Target: flagellar export protein FliJ from Aliiroseovarius.

Target sequence: MKKQLQQLGEVSNMILDLKLADLQTVAQQIGALQAENQKVRRDQERRVHELGQTEMPDLAQYAGQDERWNAWVQTKIKARNIELAKLSAEREDRMAAARTAMGRAEVIKSLLKKKSI

Starting minibinder sequence: SKFMPPVDFSKLSLDEISEYLAVIAALLIGVMKGEFGPDAAEVQAEAEENADGAYDALIKKLEEEEAENN

Predicted starting complex, target first:
Amino acid sequence: MKKQLQQLGEVSNMILDLKLADLQTVAQQIGALQAENQKVRRDQERRVHELGQTEMPDLAQYAGQDERWNAWVQTKIKARNIELAKLSAEREDRMAAARTAMGRAEVIKSLLKKKSI
Amino acid sequence: SKFMPPVDFSKLSLDEISEYLAVIAALLIGVMKGEFGPDAAEVQAEAEENADGAYDALIKKLEEEEAENN
Repeated sequence: MKKQLQQLGEVSNMILDLKLADLQTVAQQIGALQAENQKVRRDQERRVHELGQTEMPDLAQYAGQDERWNAWVQTKIKARNIELAKLSAEREDRMAAARTAMGRAEVIKSLLKKKSI
Repeated sequence: SKFMPPVDFSKLSLDEISEYLAVIAALLIGVMKGEFGPDAAEVQAEAEENADGAYDALIKKLEEEEAENN
């Protein structure tokens, strides 16, 4: 009985570690997409500041280029936000899997402690 | 099942369930190492479904053992 519980505990901890690694992977993907959105926002703010400091010889041409730039930027942010929503749902699923694996490992750990006492 | 032997967990001993879960852990490690290529998603899904069955059977056997010791 105790030898079997020790082997089960080792396997259960290994599976938990794999679930935690899966969770960390999706967390890193979320962080990377959030960082890309932050970079785009900083670049947009810099462009607005630089245009405000430059005398523009053709305001109609710059307004049209600025409008196309902003539309392109919003398309990129929208696409990343869609992907972030997918990854957030996946993160919740991986969290649930990690909680299940943790509970299984804890049951076996508790039984090993009980047999030791 | 395509990647693991089909098993009736109700007929397995605790030792056999433990051995089966060790195979599952080895498959999941292989998935993490990229050993299954395009099959990785299917191997992982099959291994996880079988792990759920094995753990359910394990918990049932442990609960039955505890009830008999009352």

All structures and binding outcomes here were computed predictions, not measurements.

Q44V+Y55W left the binder's predicted hold looser than in the starting design, which served as the template (the best design so far). Binder Q44 had hydrogen-bonded to target D22, whereas V44 found no lasting partner. Binder W55 lay against target S12, R104 and I108 but lacked the tyrosine's hydrogen bond to S12. Either missing bond could have mattered.

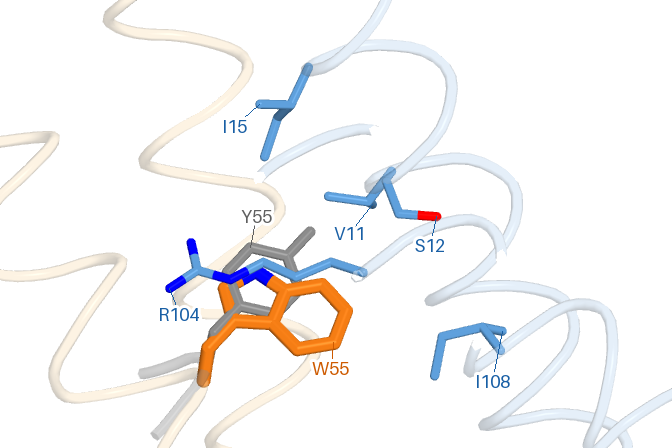
Y55W near target S12, R104 and I108, with the old side chain gray, the new one orange and target residues blue. Only one of the repeated predictions is pictured each time, with dashes for its possible hydrogen bonds; only those that persist from model to model count as bonds in the text.

Given L14Y+D15E, the model expected greatly diminished binding. In the template, binder L14 and D15, on helix 1, rested on target M1 and Q4, respectively. The variant could not be placed reliably, so crowding by the larger tyrosine remained a guess.

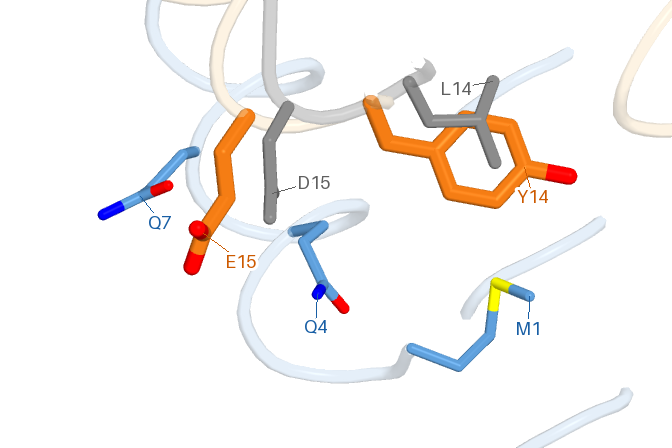
L14Y+D15E beside target M1, Q4 and Q7.

With D15L+L62Y, predicted binding went down. Binder position 15 still met target Q4, and position 62, on helix 2, still met target L111. These unchanged partners did not explain the decline.

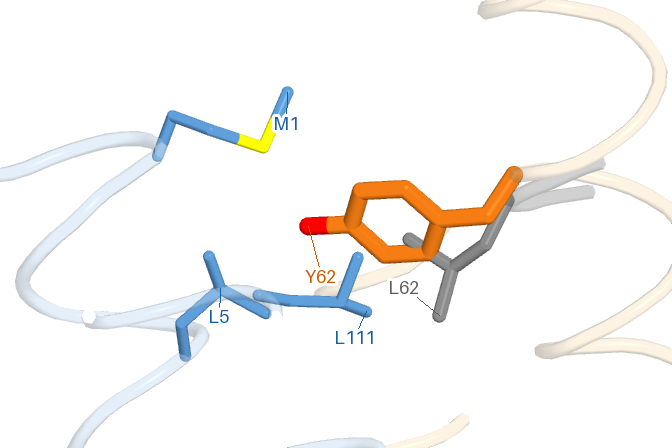
L62Y with target M1, L5 and L111.

D15K+I29K was predicted to enhance affinity and became the template. Binder K15 only grazed target Q4, while K29 lay against target L18 as the isoleucine had. Elsewhere, binder L21 gained target V11, M32 gained target A21, and L28 drew back from target L18. Neither lysine formed a salt bridge, so the gain may have come from repacking along helix 1 or from the altered charge; neither mutation could be credited alone.

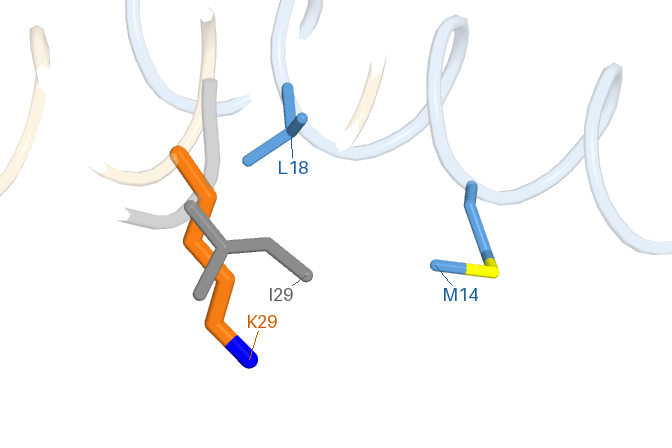
I29K next to target M14 and L18.

S18R+E48Y left the modelled hold far looser than the template's, with no dependable placement on the target. Binder S18 had sat against target L8, and E48 had formed a salt bridge with target K19. Losing that charge pair, or forcing arginine into a serine's space, could have been responsible.

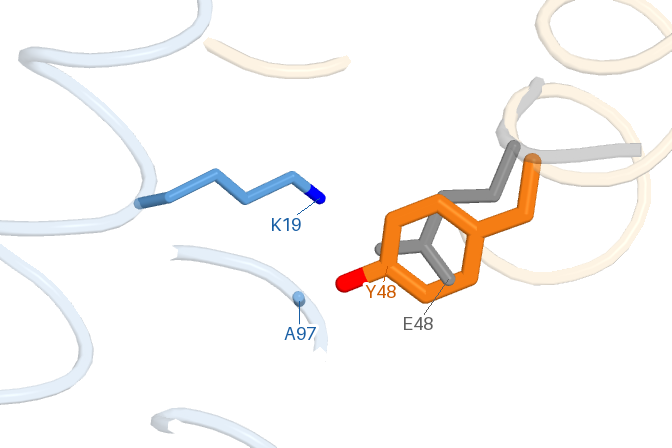
E48Y near target K19 and A97, with the variant overlaid on the earlier design's pose.

Given L62E+E66A, expected binding was essentially unaltered, and the template was kept. Binder E62 retained target L111, reached M1 and formed a salt bridge with K115; position 66 had no stable partner before or after. The binder also shifted: L14 and S18 gained backbone hydrogen bonds to target Q4 and Q7, while S18, L21 and K29 left target L8, V11 and L18, respectively. Gains and losses may have cancelled.

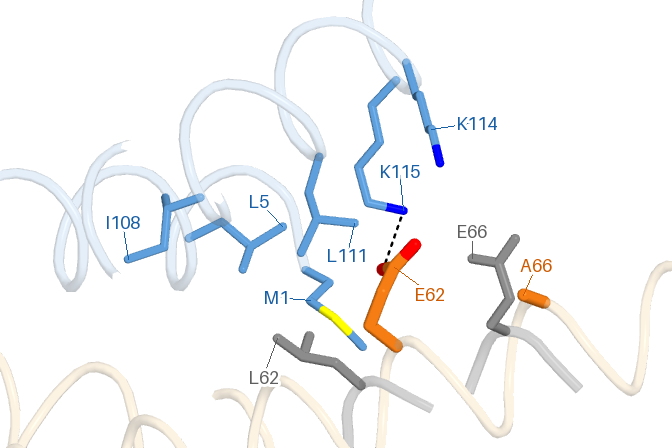
L62E+E66A with target M1, L111, K114 and K115.

With A22S+L62K, predicted binding stayed about level. Binder A22 had only brushed target V11, whereas S22 hydrogen-bonded to Q7. Binder position 62 exchanged target L111 for M1. The same shift toward target Q4 and Q7 appeared, and its packing losses perhaps offset the new bonds.

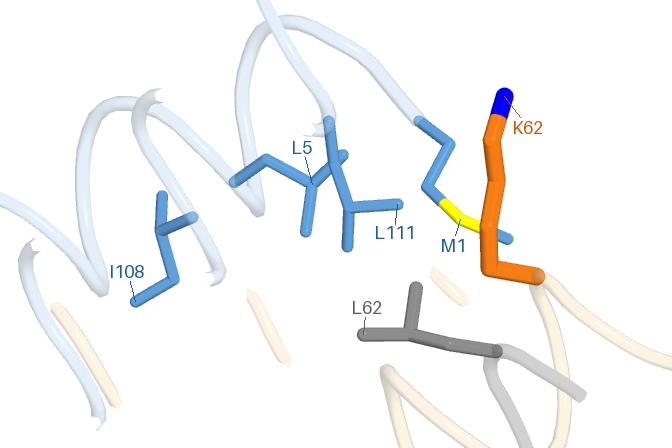
L62K among target M1, L5, I108 and L111.

I24V+L62S was predicted to roughly preserve affinity. Binder position 24 went from skimming target I15 to resting on V11, and position 62 moved from target L111 to M1 as the shift recurred. Since serine was tolerated, like glutamate and lysine, leucine seemed dispensable at 62.

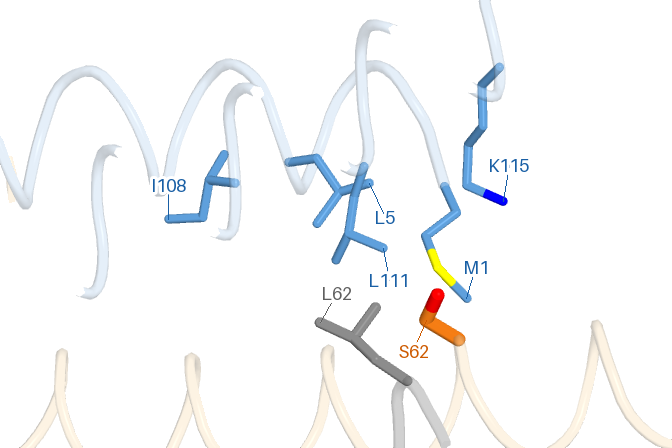
L62S near target M1, L111 and K115.

A25K+I59L left the computed hold about as it was. Binder A25 had made only glancing contacts, whereas K25 lay along target M14 and formed a salt bridge with E10, a natural fit for lysine's hydrocarbon stem and charged tip. Binder position 59 traded a faint contact with target V107 for one with L111. The binder shifted as before, and the added bridge brought no net benefit.

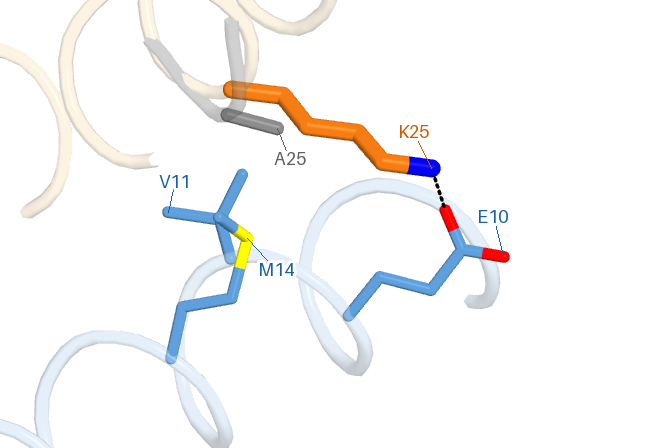
A25K by target E10, V11 and M14, with the old binder overlaid on the new pose.

Given K15G+M32A, the model expected little change in binding. Binder G15 grazed target Q4 as the lysine had, while A32 gave up the methionine's packing against target L18 and A21. Neither long side chain appeared essential, though the contacts did not show why that loss was tolerated.

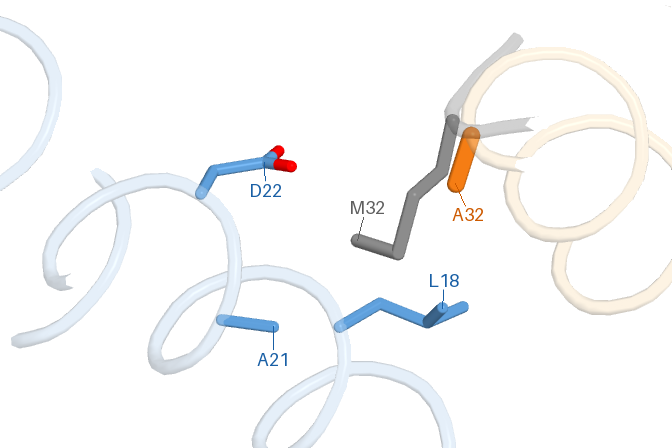
M32A opposite target L18, A21 and D22.

With L28Q+Y55W, predicted binding fell. Binder Q28 engaged more closely than the leucine, hydrogen-bonding to target K19 and the backbone of L18. Binder W55 covered target R104, V107 and I108 but lost the bond to S12, and binder L21 and L62 came off target V11 and L111. Both tryptophan variants had now fared worse, which cast suspicion on Y55W without isolating it.

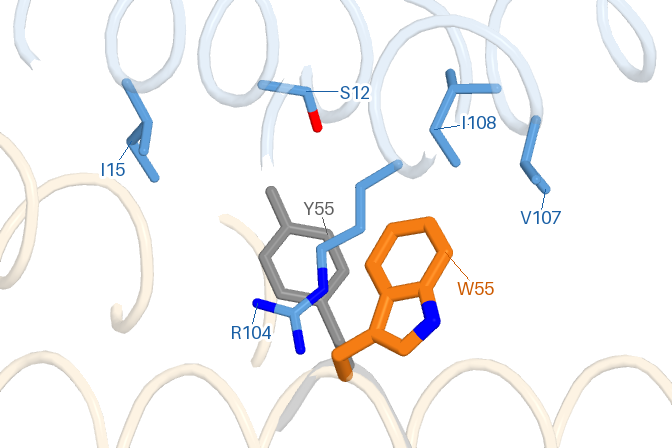
Y55W amid target S12, R104, V107 and I108.

E48R+E66Q was predicted to reduce affinity sharply and gave no trustworthy bound arrangement. Binder E66 had no persistent contact in the template, so E48R was the likelier cause: it put a positive charge where glutamate had paired with target K19.

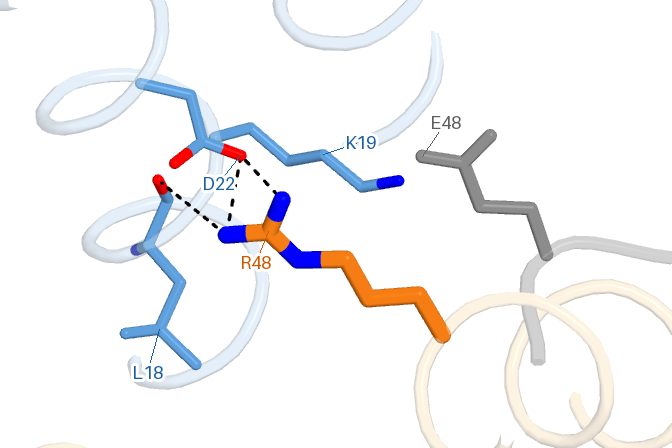
E48R beside target L18, K19 and D22.

L14V+L58F left the predicted hold much like the template's. Binder V14 kept target M1 and Q4, and F58 spread across target M1, Q4, L5 and L8, where leucine had met only L8. The binder moved, however, and K29 and M32 lost target L18 and A21, respectively. Broader packing at one end was possibly paid for at the other.

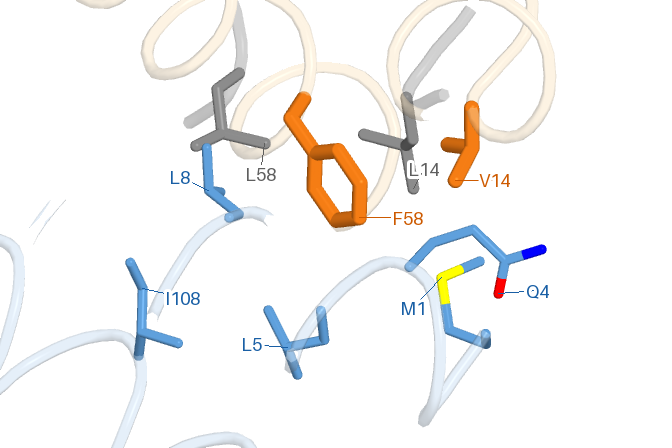
L14V+L58F with target M1, Q4, L5 and L8.

Given M4L+A25K, expected binding was about the same. Binder position 4, in a loop, had no regular contact with the target as either residue. Binder K25 again paired with target E10 and lay on M14, with the same shift as in the earlier A25K variant, supporting the reading that this mutation was roughly neutral.

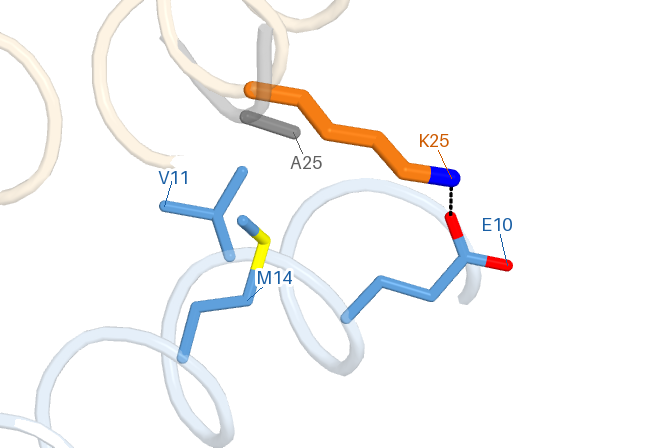
A25K near target E10, V11 and M14, with the old binder superimposed on the new pose.

With E48W+Y55L, modelled binding went down. Binder W48 leaned on target L18 and K19 but could not keep the salt bridge, and L55 retained target R104 without the hydrogen bond to S12. Binder I24, A25 and L28 gained packing, while L14 and M32 lost some. Nonpolar contact apparently could not replace the polar pairings.

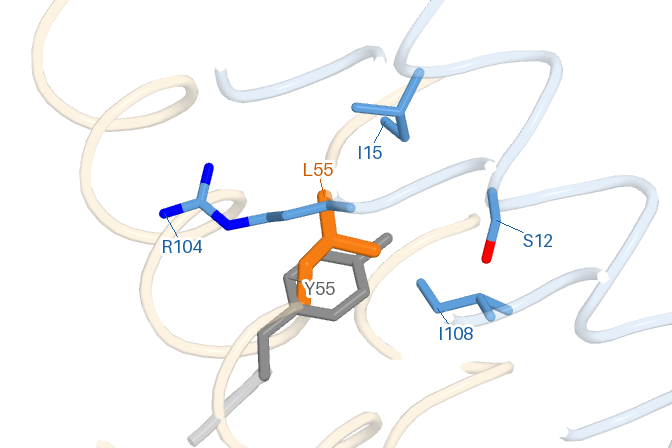
Y55L among target S12, I15, R104 and I108.

S18N+E66R was predicted to keep affinity near the template's. Binder position 18 moved from target L8 to K3 and Q4, and the previously unengaged position 66 just reached target L111. As the binder shifted, L21 exchanged target V11 for Q7 and L8, and K29 and M32 shed contacts, in what looked like an even trade.

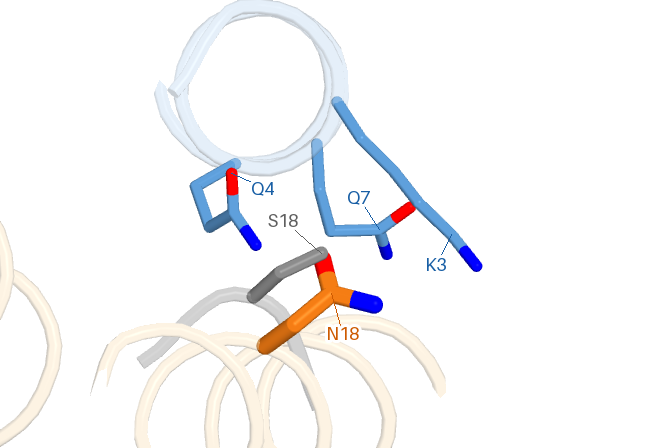
S18N by target K3, Q4 and Q7, with the old binder overlaid on the new pose.

Q44R+L62D made the predicted hold tighter, and both mutations were kept. Binder Q44 had hardly reached target K19 and D22; R44 formed a salt bridge with D22 and rested on L18, despite the like charge of K19 nearby. Binder D62 kept target L111 and added M1 and a salt bridge with K115. The shift toward target Q4 and Q7 returned. L62E+E66A had produced that shift and the K115 bridge without a gain, which pointed toward R44 or the combination, though neither mutation was tested alone.

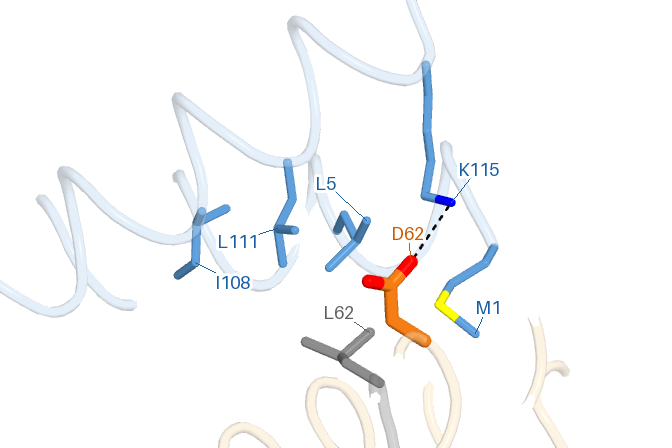
L62D with target M1, L111 and K115.

The best design overall carried D15K+I29K+Q44R+L62D. It was predicted to bind far better than the start, with a confidently modelled interface.

Final sequence: SKFMPPVDFSKLSLKEISEYLAVIAALLKGVMKGEFGPDAAEVRAEAEENADGAYDALIKKDEEEEAENN

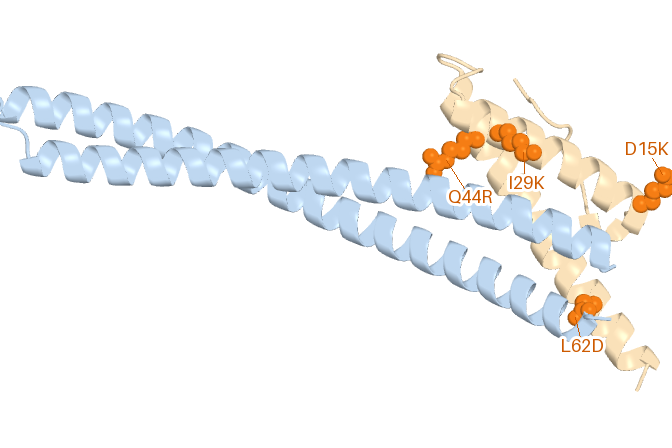
The whole final complex, with the target pale blue, the binder pale orange and the side chains of D15K+I29K+Q44R+L62D as orange spheres.

The predictions favored a nonpolar binder face bordered by complementary charges. Binder L14, L21, I24, L28, M32 and L58 covered target M1, L8, V11, M14, I15 and L18, while the small, polar S18 hydrogen-bonded to target Q7. Positive side chains at binder 29 and 44 met target E10 and D22. Acidic ones met target K19 (binder E48), R104 (binder D52 and D56) and K115 (binder D62 and E65). Tyrosine was preferred at binder 55, where it finally lay against target L8, R104 and I108 without its earlier bond to S12, so its shape may have mattered too.

The predictions disfavored every variant that replaced binder E48 or Y55, as well as those with tyrosine at 14 or 62 or arginine at 18, although each carried a second mutation. Extra contacts at binder 22, 25 or 58 brought no clear gain. The favored pattern kept E48 and Y55 and paired charges at both ends of helix 2.